Engineer: The target is an XRE family transcriptional regulator, or possibly one domain of it: MRENRNIYQSARELKGLTQEVAAERLDLSVESLGAYEQDRRRPPDSTVLRMAQLYDFPYLCYQHIQSGDLAGVMPEVNVKSLEHAAMRIVRLIGGFARNGQFDQLLQICEDGVIAEEERPAFDCITSELGEIVSAALELTYASKGAEK

The starting design is a 66-residue minibinder: SSVLEELMEKNDNFFEAIKNVLKAFIDVLEASPGDFAEAFRKLRKAIREAKKAMNELFAALLKFLQ

Modelled complex:
Amino acid sequence: MRENRNIYQSARELKGLTQEVAAERLDLSVESLGAYEQDRRRPPDSTVLRMAQLYDFPYLCYQHIQSGDLAGVMPEVNVKSLEHAAMRIVRLIGGFARNGQFDQLLQICEDGVIAEEERPAFDCITSELGEIVSAALELTYASKGAEK
Amino acid sequence: SSVLEELMEKNDNFFEAIKNVLKAFIDVLEASPGDFAEAFRKLRKAIREAKKAMNELFAALLKFLQ
């Protein structure tokens, strides 16, 4: 087992397929699938879409984007245990509510534009919403893993 | 368990409510001057719904974590 399975290997193993069966169904050589799973080559987006469909694991597409050049535009998601995800959501929601950030968002957009001096607050609020969305996705994924 | 099922239901509702806030926010930024008041009203409504969904998710989280 070990060490650190990458996102493609983890998704395949969650579905319960061997490399041989998965490679055949993806129309890849076993060597190519192995290279993807060992981070020796990066799979094309279309291959990852087919993996996500075959493995019944749409979250793989999010993970793939986060491992590439577009990572800075998507919230980071780290799935661990159901309890970890729940505790993270509690902390994020508590902070968001305590800071009145929904009311700040309304204030910022009151005149239909984001003024230059309001841009940092807007970026902070949207970043915090992104983290909350990420935590909600983590909870959903953790619950599917716990069904085993 | 019914506690976990309730948590997942509230989590899904919250996720949808946040998506609706983002869509309504984009609509405010793109609204013509004649449409701005209605777009802003919809954003205010979406935020009210998101606050409600957030509180419901928080209550479900506390039940799950006890």

How does it sit?

Analyst: All structures and binding outcomes here are computed predictions, not laboratory measurements. The binder lays two helices across a largely helical, hydrophobic surface. Its first helix runs from target L139 past V133 to C109, with binder N11 hydrogen bonding to target T140 and the backbone of A136. The second returns over target L106, F102, I93 and A86, with a salt bridge from binder K51 to target D103.

Engineer: Binder L7 rests against target L139. Does L to Y at position 7 weaken binding?

Analyst: Yes, predicted binding is weaker. The tyrosine cannot be placed with confidence, so the cause is uncertain. The starting design remains the running best.

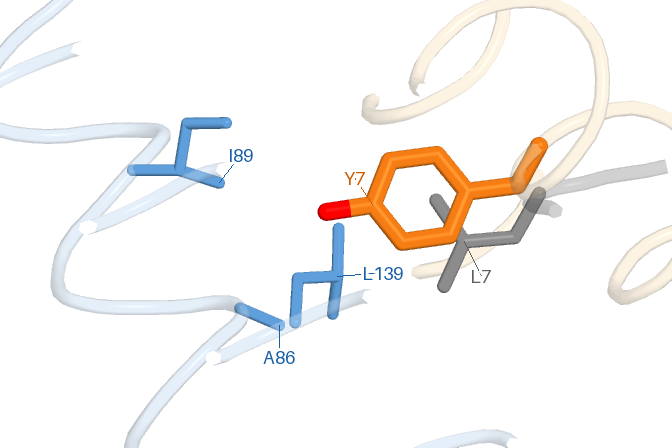
L to Y at position 7 near target A86, I89 and L139, with the old side chain gray, the new one orange and target residues blue. The close-ups each come from a single predicted structure, whose polar contacts are dashed; the description keeps to bonds found in a majority of the models.

Engineer: Binder F15 touches target V133 and L137. Is F to I at position 15 harmful or helpful?

Analyst: Helpful in the prediction, and this mutant becomes the running best. Isoleucine keeps target L137 and trades V133 for A136. A compact, branched side chain probably fits this helix face better than a ring.

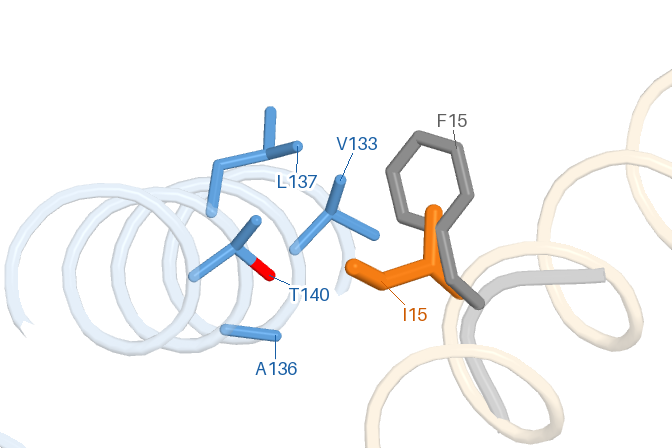
F to I at position 15, with target V133, A136, L137 and T140.

Engineer: Binder F64 covers target L82, E83 and A86. Suppose I claim that F to I at position 64 beats the running best. Do you agree?

Analyst: I disagree; it is predicted to bind worse. Isoleucine finds no lasting contact, and binder L29, L43 and L65 each lose a partner. The ring's reach seems necessary here, so F64 stays.

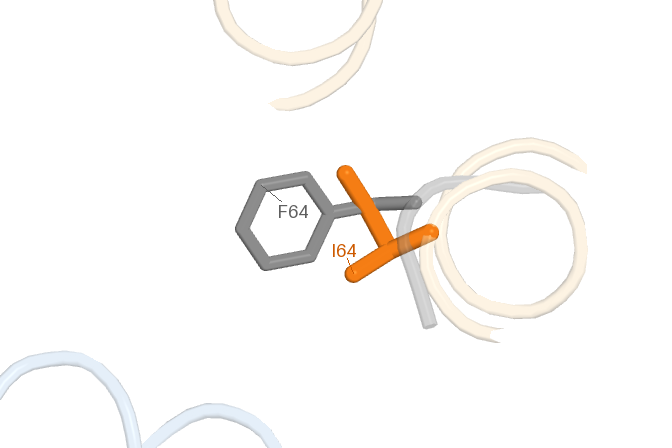
F to I at position 64, with the old binder laid onto the new pose.

Engineer: Binder F25 meets target L105, C109, I114 and F122. Does F to S at position 25 make a weaker binder?

Analyst: No, a far stronger one by prediction, and the substitution is carried forward. Serine keeps only target F122, and the pose shifts. Binder L22 gains target T126 and binder F40 gains target G112 and V113, while binder L29 and F36 give up contacts. The bulky ring may have been holding the helices out of a better seating.

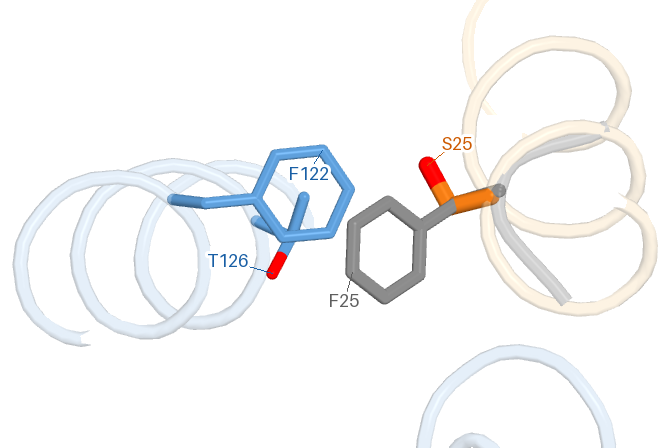
F to S at position 25, with target F122 and T126 and the old binder laid onto the new pose.

Engineer: Binder M54 lies against target I93, F96 and F102. Does M to F at position 54 harm or help the complex?

Analyst: It harms the modelled complex greatly. Phenylalanine keeps those partners and adds target A97, so the contacts alone don't explain it. Perhaps a rigid ring cannot follow a contour that flexible methionine can.

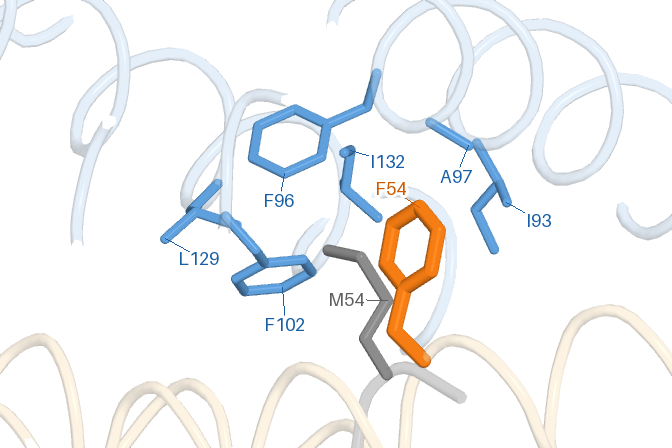
M to F at position 54, with target I93, F96, A97 and F102.

Engineer: Binder I47 contacts target F102, L105 and L106. The claim is that I to W at position 47 improves on the running best. Agree or disagree?

Analyst: Disagree; computed binding is far worse. Tryptophan adds target F96 and L129 and a hydrogen bond to the backbone of F102. Binder L29 and F36 regain contacts, but binder F40 loses target G112, V113 and I114. The large ring may undo the seating against that loop.

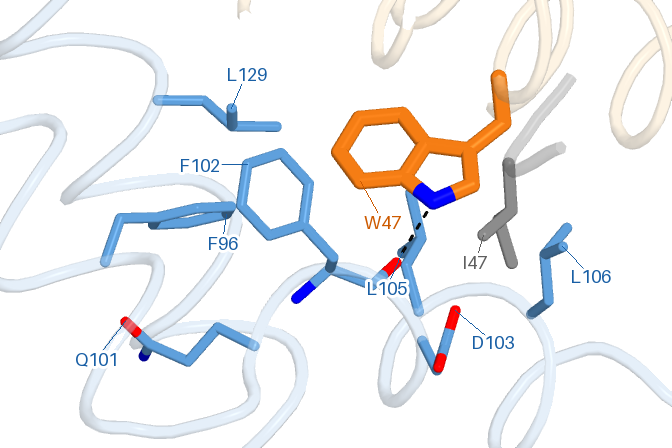
I to W at position 47, with target F96, F102, L105, L106 and L129.

Engineer: Binder M54 still sits on target I93, F96 and F102. Does M to W at position 54 weaken binding?

Analyst: Yes, the predicted loss is large. Tryptophan holds only target I93, the pose shifts, and despite some new contacts elsewhere, binder F40 leaves target G112 and V113. As with phenylalanine, an aromatic ring seems a poor fit for this space.

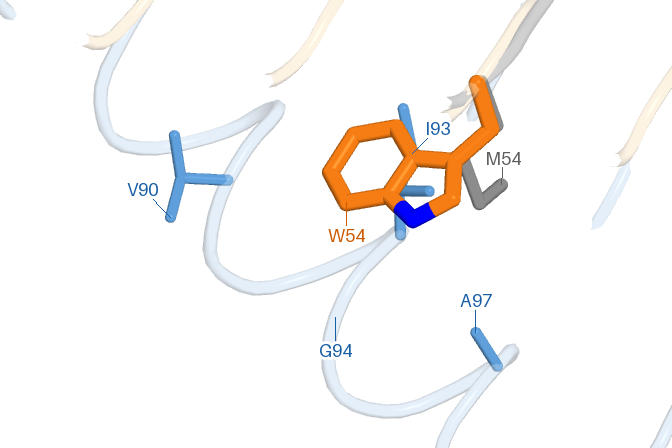
M to W at position 54, with target V90, I93, G94 and A97 and the old binder laid onto the new pose.

Engineer: Binder L61 nestles among target A86, I89 and V90. Is L to F at position 61 harmful or helpful?

Analyst: Very harmful, the prediction says. The ring keeps those partners and reaches target L139. Other contacts rearrange, with binder F14 losing target A136 and binder L65 losing target A86. The added bulk plausibly disturbs the neighboring packing.

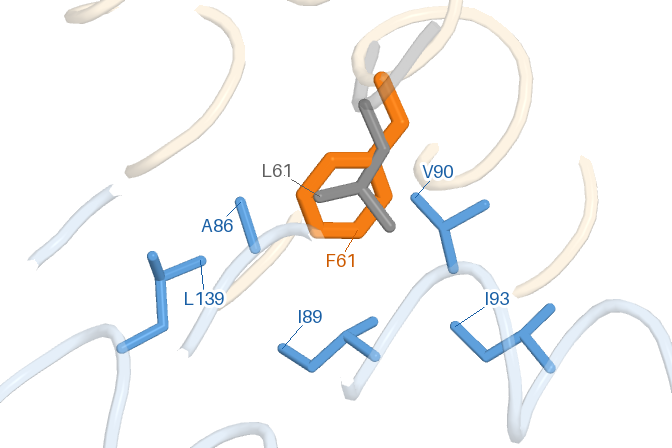
L to F at position 61, with target A86, I89, V90 and L139.

Engineer: Binder A50 touches target F102. Would you agree that A to L at position 50 gives a better binder?

Analyst: No, it is expected to bind far worse. Leucine adds target L129, but binder L22, S25 and F40 lose target T126, F122 and V113, respectively. A larger side chain here probably wedges the surfaces apart.

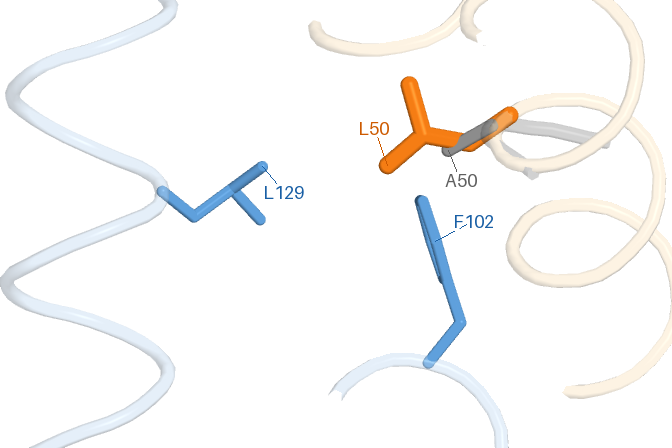
A to L at position 50, with target F102 and L129.

Engineer: Binder D12 only grazes target T140. Does D to N at position 12 make binding weaker?

Analyst: No, predicted binding is essentially unchanged, and D12 stays. Asparagine has no persistent partner, which suggests the charge at this edge matters little.

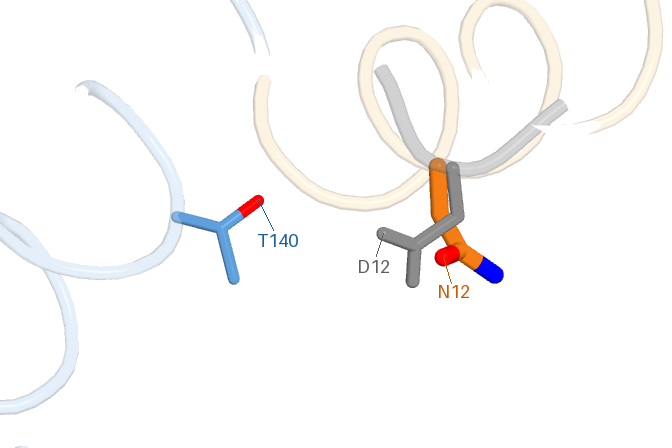
D to N at position 12, with target T140.

Engineer: Binder I15 leans on target A136 and L137. Is I to M at position 15 harmful or helpful?

Analyst: Harmful to modelled binding. Methionine touches the same residues, but binder F14 loses target A136. Since isoleucine also beats phenylalanine, its short, branched shape is the likely advantage.

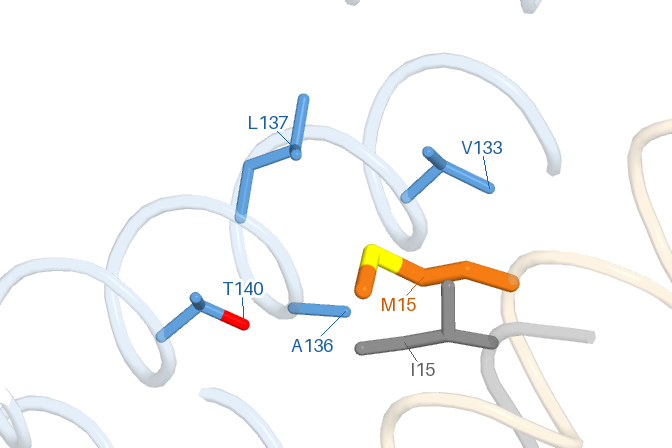
I to M at position 15, with target V133, A136, L137 and T140.

Engineer: Binder K19 brushes target R5 and S10. Say K to R at position 19 outdoes the running best. Agree or disagree?

Analyst: Disagree; the two are predicted to be about equal, so K19 stays. Arginine keeps the positive charge and settles on no target residue, so there is probably little to gain or lose.

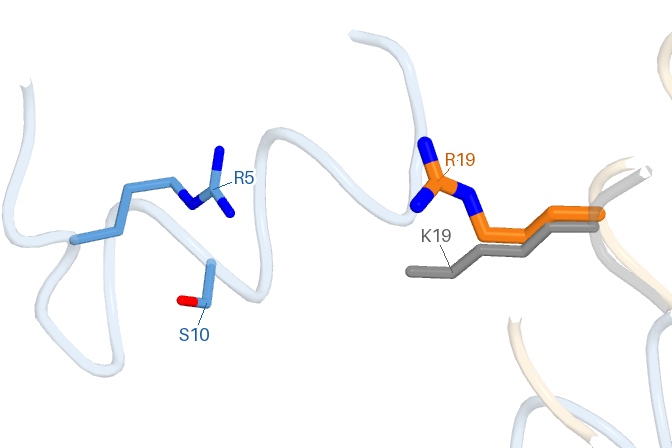
K to R at position 19, with target R5 and S10.

Engineer: The methyl group of binder A50 rests on target F102. Does A to G at position 50 weaken binding?

Analyst: No, predicted binding is stronger, and this mutant becomes the running best. Glycine hardly reaches target F102, so no added contact explains the gain. Taken with the leucine result, it suggests that the target's ring needs room, enough to offset glycine's usual cost in a helix.

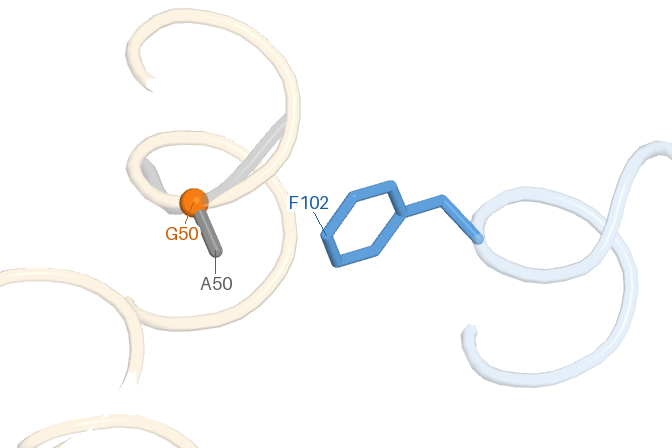
A to G at position 50, with target F102.

Engineer: Binder I26 lies against target E13 and T18. Does I to R at position 26 harm or help?

Analyst: Neither; the computed effect is roughly neutral, and I26 stays. Arginine could in principle pair with the glutamate, but it forms no stable contact. This patch seems to contribute little.

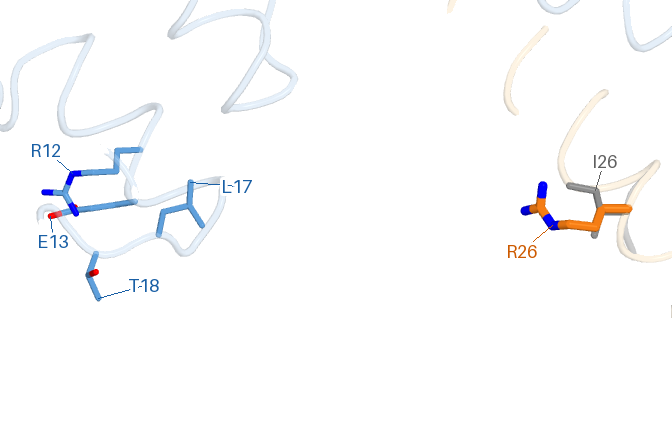
I to R at position 26, with target R12, E13, L17 and T18.

Engineer: Binder K23 also touches target E13. My claim is that K to D at position 23 binds better than the running best. Do you agree?

Analyst: I disagree; predicted binding is about equal, so K23 stays. Aspartate makes no lasting contact. That the charge can be reversed suggests the lysine supplies little attraction.

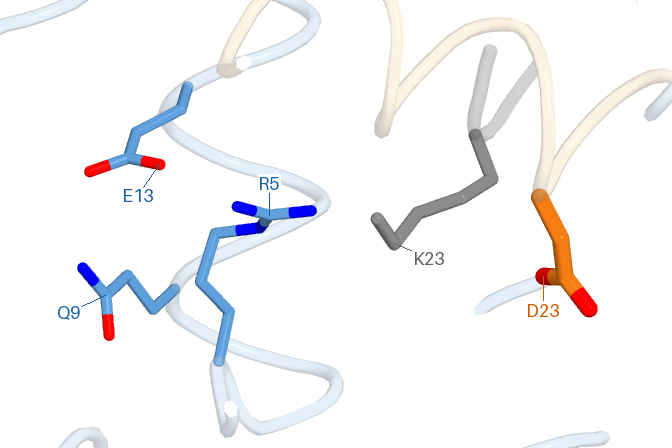
K to D at position 23, with target R5, Q9 and E13.

Engineer: With G50 now in the binder, its M54 still meets target I93, F96 and F102. Does M to W at position 54 weaken this version?

Analyst: Yes, it is predicted to be far weaker. Tryptophan keeps target I93 and F102 and adds A97, R98 and N99, but loses F96, while binder F58 loses target V90. Trimming position 50, a helical turn away, apparently does not make the ring fit.

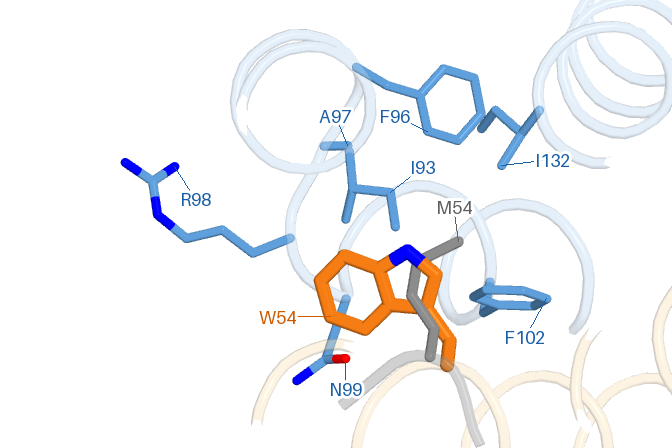
M to W at position 54, with target I93, F96, A97, R98, N99 and F102.

Engineer: Which design ranks best overall?

Analyst: The one combining F to I at position 15, F to S at position 25 and A to G at position 50. It is predicted to bind far better than the start, with a confidently modelled interface. Its sequence is: SSVLEELMEKNDNFIEAIKNVLKASIDVLEASPGDFAEAFRKLRKAIREGKKAMNELFAALLKFLQ

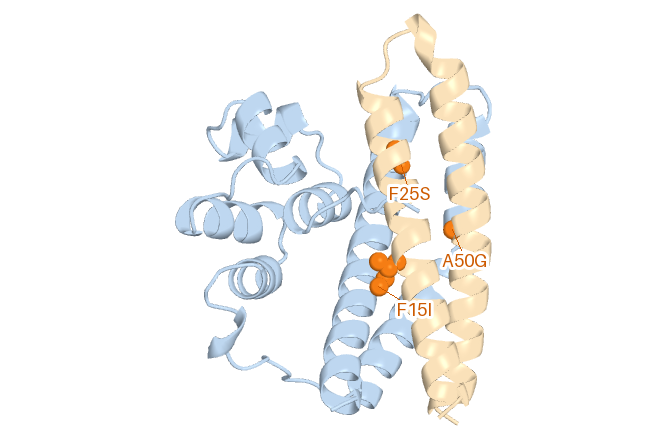
The whole final complex, with the target pale blue, the binder pale orange and the side chains that differ from the start as orange spheres.

Engineer: What does this target want from a binder?

Analyst: The predictions favor a long hydrophobic face with carefully sized side chains. On the binder's second helix, that means branched I47 against target F102, L105 and L106, flexible M54 against target I93, F96 and F102, and L61 against target A86, I89 and V90. Near the end of that helix, aromatic F64 does better than isoleucine at reaching target L82. On the first helix, they favor leucine over tyrosine at position 7 and compact isoleucine at position 15.

Small residues are favored at two binder positions: serine at 25, facing target F122, and glycine at 50, beside target F102. The best design also has binder F40 on the target's G112 to I114 loop and keeps the hydrogen bonds of binder N11 and the salt bridge of binder K51, though no substitution tests these directly. The changes at binder positions 12, 19, 23 and 26 make little predicted difference.

What the predictions disfavor most is extra bulk along the binder's second helix: tryptophan at 47, leucine at 50, phenylalanine or tryptophan at 54, and phenylalanine at 61. Such side chains often touch more of the target while the modelled complex as a whole gets much worse.